Biochemist: The target is the M48 family metallopeptidase from Bilophila wadsworthia.

Target sequence: MRRQKKFLASDEKIGQSVVTGRSQLIQLRVDSDDPETVHKQLFLWYKTQIQKHIAYRLAELCPRIPWLAAVPTWRVRTMRRRWGSCTGSGVITLNTHLIKAPPQCLDYVLLHEIAHLQEHNHSQRYYAVLERLLPNWKAVRRELEAWSPLVLN

Starting minibinder: MKKIKVLLEIGGKQYLLEVFYDPDRPEENRSIFQKIGGPAKEVPINRPFFPIQLPLYLDQFEKEFFQ

All structures and binding outcomes here are computed, and none has been measured.

The first trial is E9P. Binder E9, in the first strand, forms backbone hydrogen bonds with target L28 and V30 and rests against R29. What does proline do?

Structural biologist: Predicted affinity falls sharply, and the binder can no longer be placed reliably on the target. Proline lacks an amide hydrogen and restricts the backbone, so it probably disrupts the pairing of binder and target strands. The starting design remains the template, meaning the best design so far, on which each trial is built and judged.

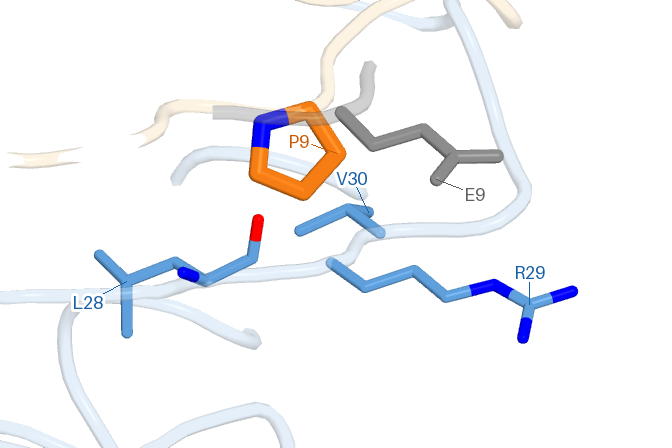
E9P laid onto the template's pose, with the old side chain gray, the new one orange and target L28, R29 and V30 blue. Here and below, any dashes link polar atoms that lie close in one sampled model; the text goes by what most predictions agree on, which may be fewer bonds.

Biochemist: And E9D, which keeps the charge beside target R29?

Structural biologist: That is also a much poorer predicted binder, with no dependable placement. Charge alone seems insufficient. Aspartate is shorter and, like proline, suits strands poorly, which could explain both results.

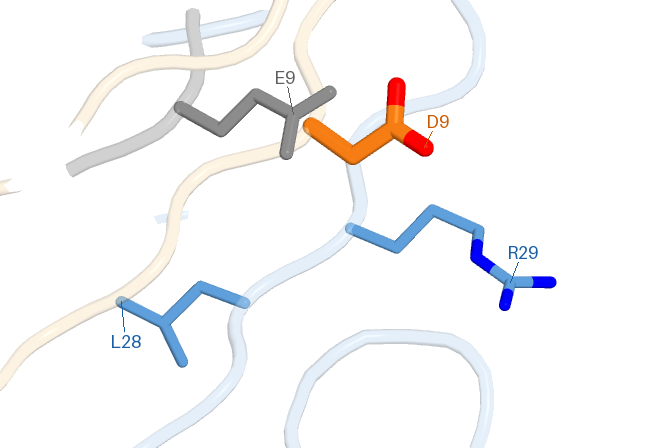
E9D beside target L28 and R29.

Biochemist: Y21L changes a second-strand tyrosine that touches target P102 and W147. How does it fare?

Structural biologist: It is predicted to be tolerated, without improving on the template. Leucine makes no lasting target contact, suggesting that the tyrosine's contacts contribute little.

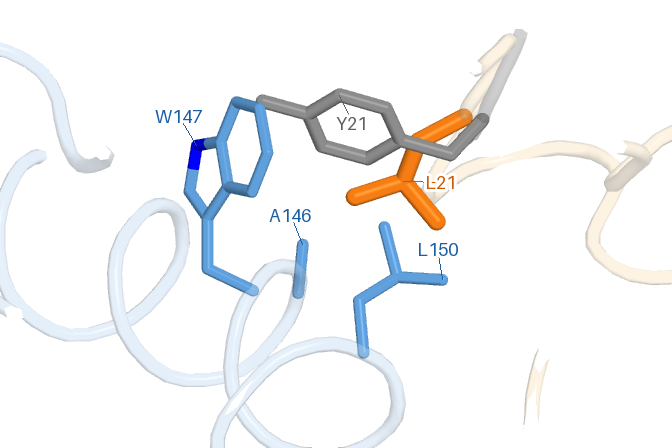
Y21L near target A146, W147 and L150, with the old binder laid onto the new pose.

Biochemist: What about K5I? Binder K5, in the first strand, pairs its backbone with target Q24 and I26 and leans on L25.

Structural biologist: Predicted affinity is about the same, so K5 stays. Isoleucine keeps all those contacts. The hydrogen bonds belong to the backbone, and either side chain can presumably offer target L25 a nonpolar surface.

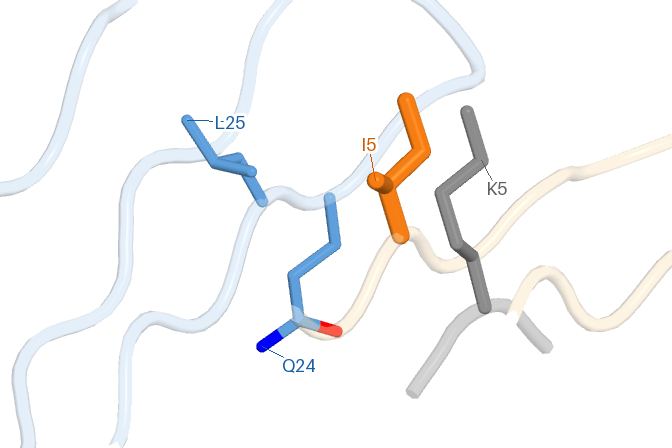
K5I with target Q24 and L25.

Biochemist: Binder G11, in the loop after that strand, makes backbone hydrogen bonds with target V30 and S32. What happens with G11N?

Structural biologist: The variant is predicted to bind far worse, and its position on the target becomes uncertain. This loop may need glycine's backbone freedom, or may lack room for a side chain.

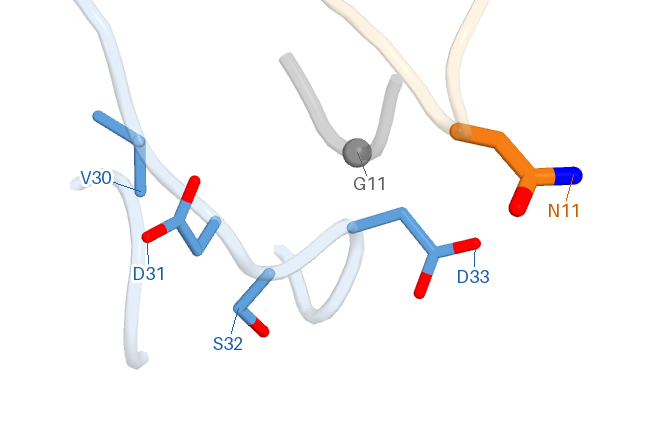
G11N laid onto the template's pose, near target V30, D31, S32 and D33.

Biochemist: L7A shortens a first-strand residue that pairs with the backbone of target I26 and L28 and touches Q27. What follows?

Structural biologist: Predicted affinity drops steeply, and no convincing bound arrangement emerges. Alanine could make the same backbone bonds, so the likely cause is lost side-chain packing or its weaker preference for strands.

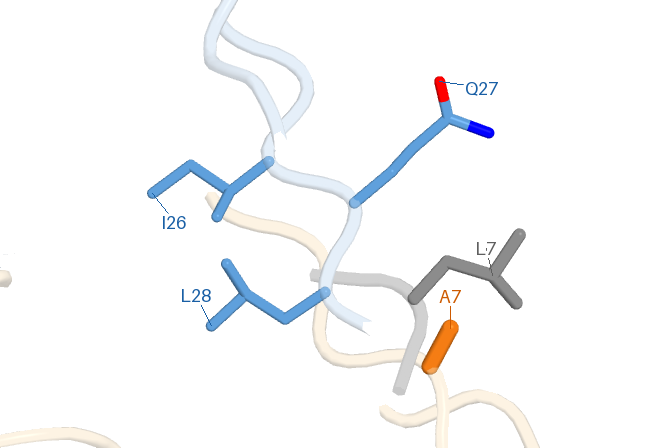
L7A alongside target I26, Q27 and L28.

Biochemist: And enlarging that same leucine, with L7W?

Structural biologist: That is predicted to bind about equally well, and the template keeps leucine. Tryptophan preserves the backbone pairing and the contact with target Q27, and also reaches target F7. There seems to be room for it, but the added contact brings no evident benefit.

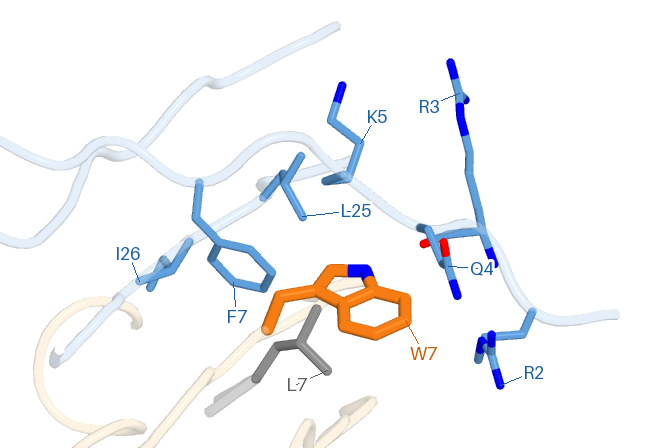
L7W with target R2, R3, Q4, K5, F7, L25 and I26.

Biochemist: Y21M returns to the tyrosine against target P102 and W147. What does methionine do?

Structural biologist: Predicted affinity hardly moves, so the template stands. Methionine has no stable target contact. The binder shifts, bringing its P51 against target Q24 and its I52 against target Q49, while its Q53 hydrogen-bonds to the backbone of target I99. Again, the tyrosine looks dispensable.

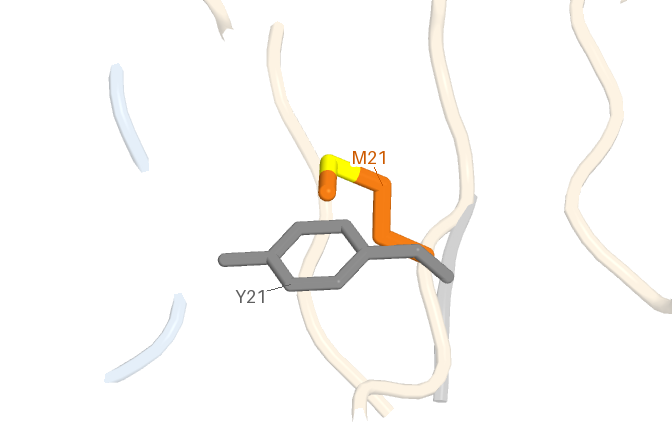
Y21M with the old binder laid onto the new pose and no target residue near enough to draw.

Biochemist: Binder F49 sits in a loop and has no consistent contact with the target. How does F49W do?

Structural biologist: It is a poorer predicted binder and is not kept. Tryptophan does reach target P102 and P103, so the contacts do not explain the decline.

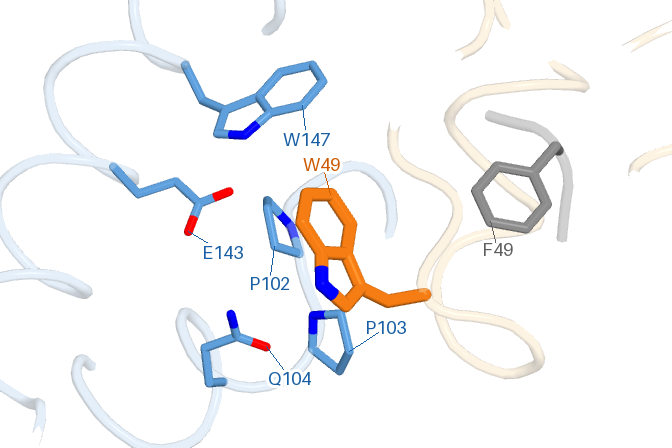
F49W near target P102, P103, Q104, E143 and W147, with the old binder laid onto the new pose.

Biochemist: E62, in the binder's helix, also lacks a regular partner on the target. What about E62L?

Structural biologist: Predicted affinity rises greatly, and E62L joins the template. Leucine lies against L42 in a target helix, a hydrophobic surface that probably suits it better than a charged glutamate. Elsewhere, binder F50 meets target P102, binder I52 meets target P103, and binder Q53 hydrogen-bonds to the backbone of target K100, although binder G11 loses its bond to target S32. Some of the gain may come from this wider resettling.

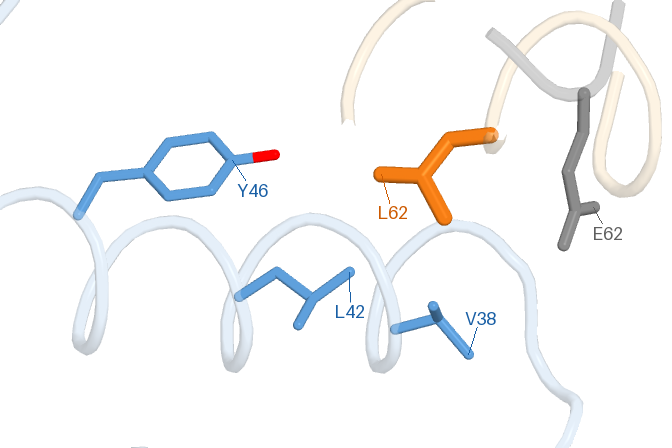
E62L with target V38, L42 and Y46, the old binder laid onto the new pose.

Biochemist: In this template, binder helix residue L56 touches target K100 and W147. What is the effect of L56W?

Structural biologist: It is predicted to be severely damaging, so leucine stays. Tryptophan retains target K100 but loses W147. Binder I52 parts from target P103, and binder Q53 from target A101 and P102. New contacts form with target D33, H39 and W45, suggesting that the bulky ring pushes the helix into a less favorable position.

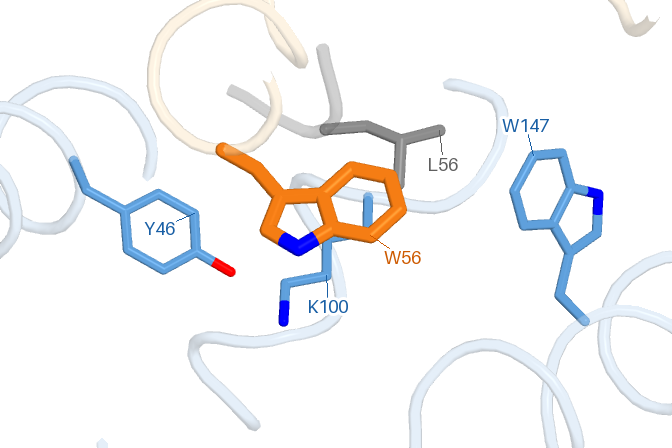
L56W among target Y46, K100 and W147.

Biochemist: Its neighbor P55 sits against target Y46 and I99. How does P55L compare?

Structural biologist: The variant is predicted to bind much worse and is set aside. Leucine keeps only target Y46, and binder R47, I52 and Q53 lose their packing with target W147, P103 and K100, respectively. Compact proline may shape this part of the helix for a close fit.

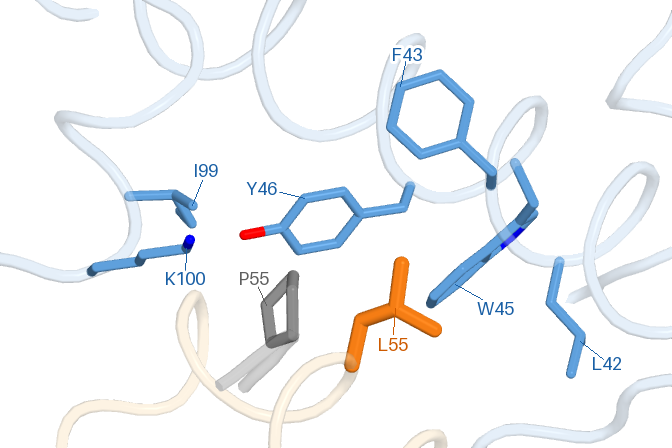
P55L with target L42, F43, W45, Y46, I99 and K100.

Biochemist: Back in the binder's first strand, V6 contacts target I26 and L28. What does V6Y give?

Structural biologist: A far poorer predicted binder, with no trustworthy placement, so the template is unchanged. Valine is small, hydrophobic and well suited to strands, whereas tyrosine probably crowds this spot and disturbs the pairing.

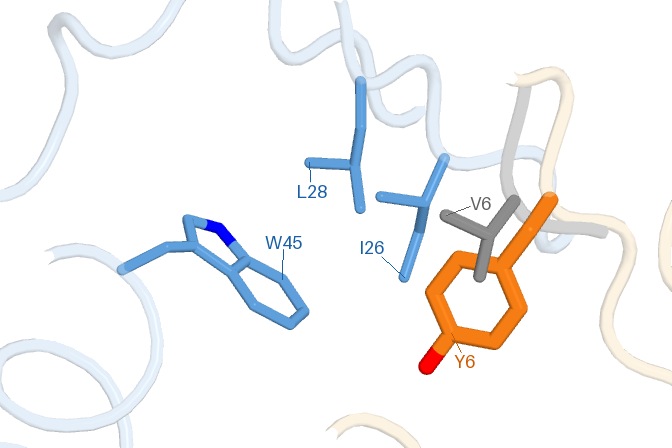
V6Y beside target I26, L28 and W45.

Biochemist: I52, in the binder's helix, touches target H53, I99 and P103. What happens with I52M?

Structural biologist: It is predicted to be advantageous, and the template now carries I52M/E62L. Methionine keeps those partners and adds target L106, probably because its longer, flexible chain reaches further into a largely hydrophobic patch. Binder I10 also gains contact with target V30 and D33, and binder Q53 with target W147.

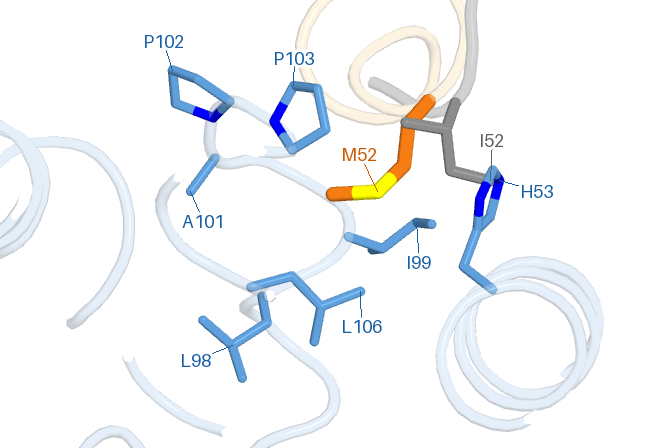
I52M with target H53, L98, I99, A101, P102, P103 and L106.

Biochemist: Binder loop residue F50 now lies against target P102 and P103. What about F50D?

Structural biologist: Predicted affinity falls a long way, and F50 stays. Aspartate holds only target P103. Binder I10 also loses target V30 and D33, and binder R47 loses target W147. A small charged group is probably a poor substitute for an aromatic face against proline rings.

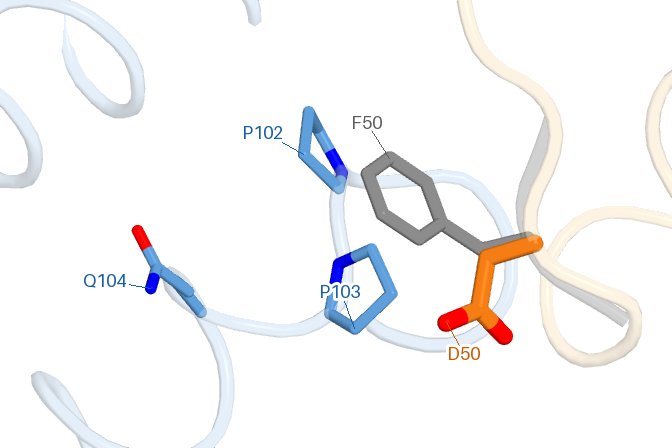
F50D near target P102, P103 and Q104.

Biochemist: In the current template, binder L7 makes just its backbone bonds with target I26 and L28. How does L7Y fare?

Structural biologist: It is predicted to bind worse, so leucine remains. Tyrosine keeps the bonds and touches target L25, but binder L8 loses target L28, and binder I10 loses target V30 and D33. Looser packing along the strand may be responsible. Size alone is a doubtful explanation, since tryptophan is tolerated here, albeit in the starting design.

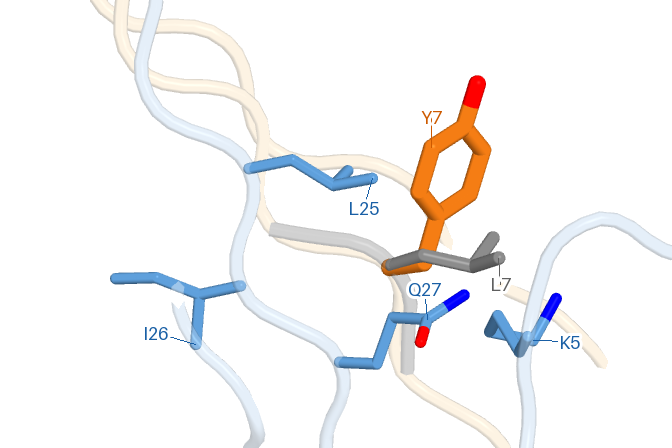
L7Y with target K5, L25, I26 and Q27.

Biochemist: F50I replaces the ring against target P102 and P103 with a branched hydrophobic chain. What is the result?

Structural biologist: It is predicted to be highly damaging and is not carried forward. Isoleucine only grazes target P103. Binder I10, R47 and M52 lose target V30, W147 and P103, respectively, despite new contacts elsewhere with target Q27 and H39. Hydrophobicity alone apparently cannot replace the ring.

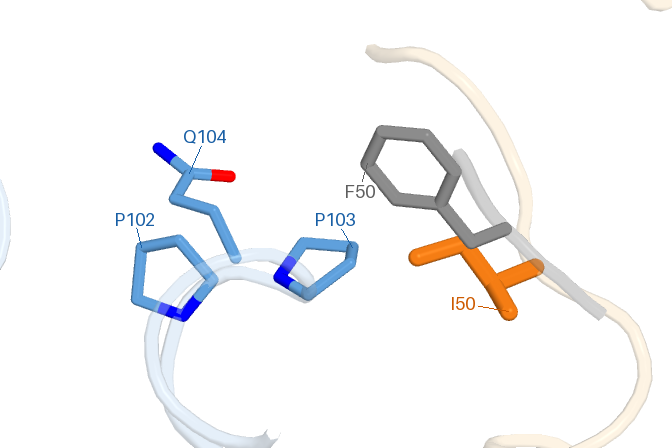
F50I beside target P102, P103 and Q104.

Biochemist: And F50M, with a flexible chain facing those same prolines?

Structural biologist: This too is a much poorer predicted binder, leaving the template as it is. Methionine touches target P103 but misses P102. Binder Q53 gains target P103 and binder P55 gains target W45, but the binder's I10 and R47 lose the same contacts as with aspartate. Every replacement tried loses target P102, which suggests that phenylalanine's flat ring matters for spanning both prolines.

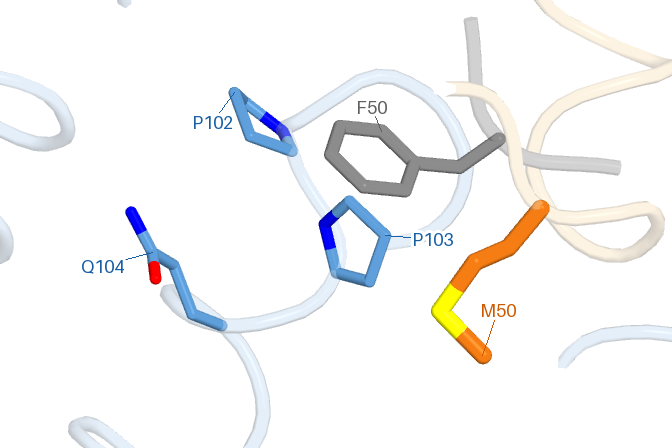
F50M with target P102, P103 and Q104.

Biochemist: Which design is best overall?

Structural biologist: The one carrying I52M/E62L. It is predicted to bind far better than the starting design, and its interface is modeled with confidence.

Final sequence: MKKIKVLLEIGGKQYLLEVFYDPDRPEENRSIFQKIGGPAKEVPINRPFFPMQLPLYLDQFLKEFFQ

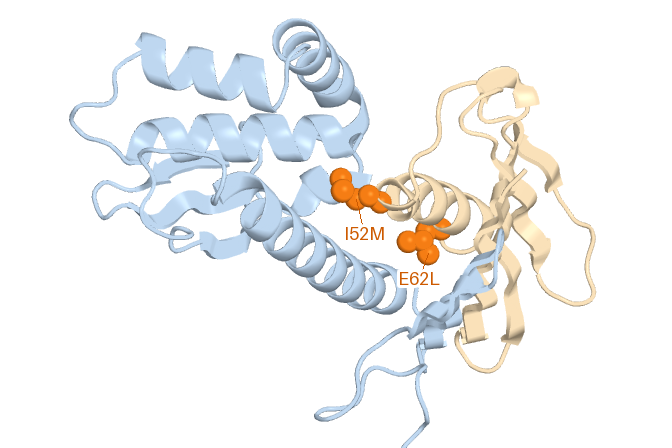
The whole final complex, with the target pale blue, the binder pale orange and the I52M/E62L side chains as orange spheres.

Biochemist: So what does this target want from a binder?

Structural biologist: The predictions favor a strand paired with the target's own, supported by a helix and loop against the target's helical surface. Binder K3, K5, L7, E9 and G11 make backbone hydrogen bonds along target R22 to V30. Side chains matter there too: the models prefer a compact valine at binder position 6, glutamate at 9 and glycine at 11. Leucine suits position 7, where tryptophan is tolerated but alanine and tyrosine are disfavored. Positions 5 and 21 accept the substitutions tried.

Beyond the strand, the predictions favor aromatic binder F50 across target P102 and P103, flexible hydrophobic M52 reaching target L106, and nonpolar L62 against target H39 and L42. Binder P55 fits against target Y46 and I99, and binder L56 against target K100 and W147. Binder Q53 hydrogen-bonds to the backbone of target K100 and binder D59 forms a salt bridge with its side chain, though no trial tests either directly.

The models argue against poor strand formers in the paired strand, extra bulk at binder positions 6, 49, 55 and 56, and removing the ring at 50. A new contact does not by itself raise predicted affinity: the favored mutations add hydrophobic packing while largely preserving the surrounding interface.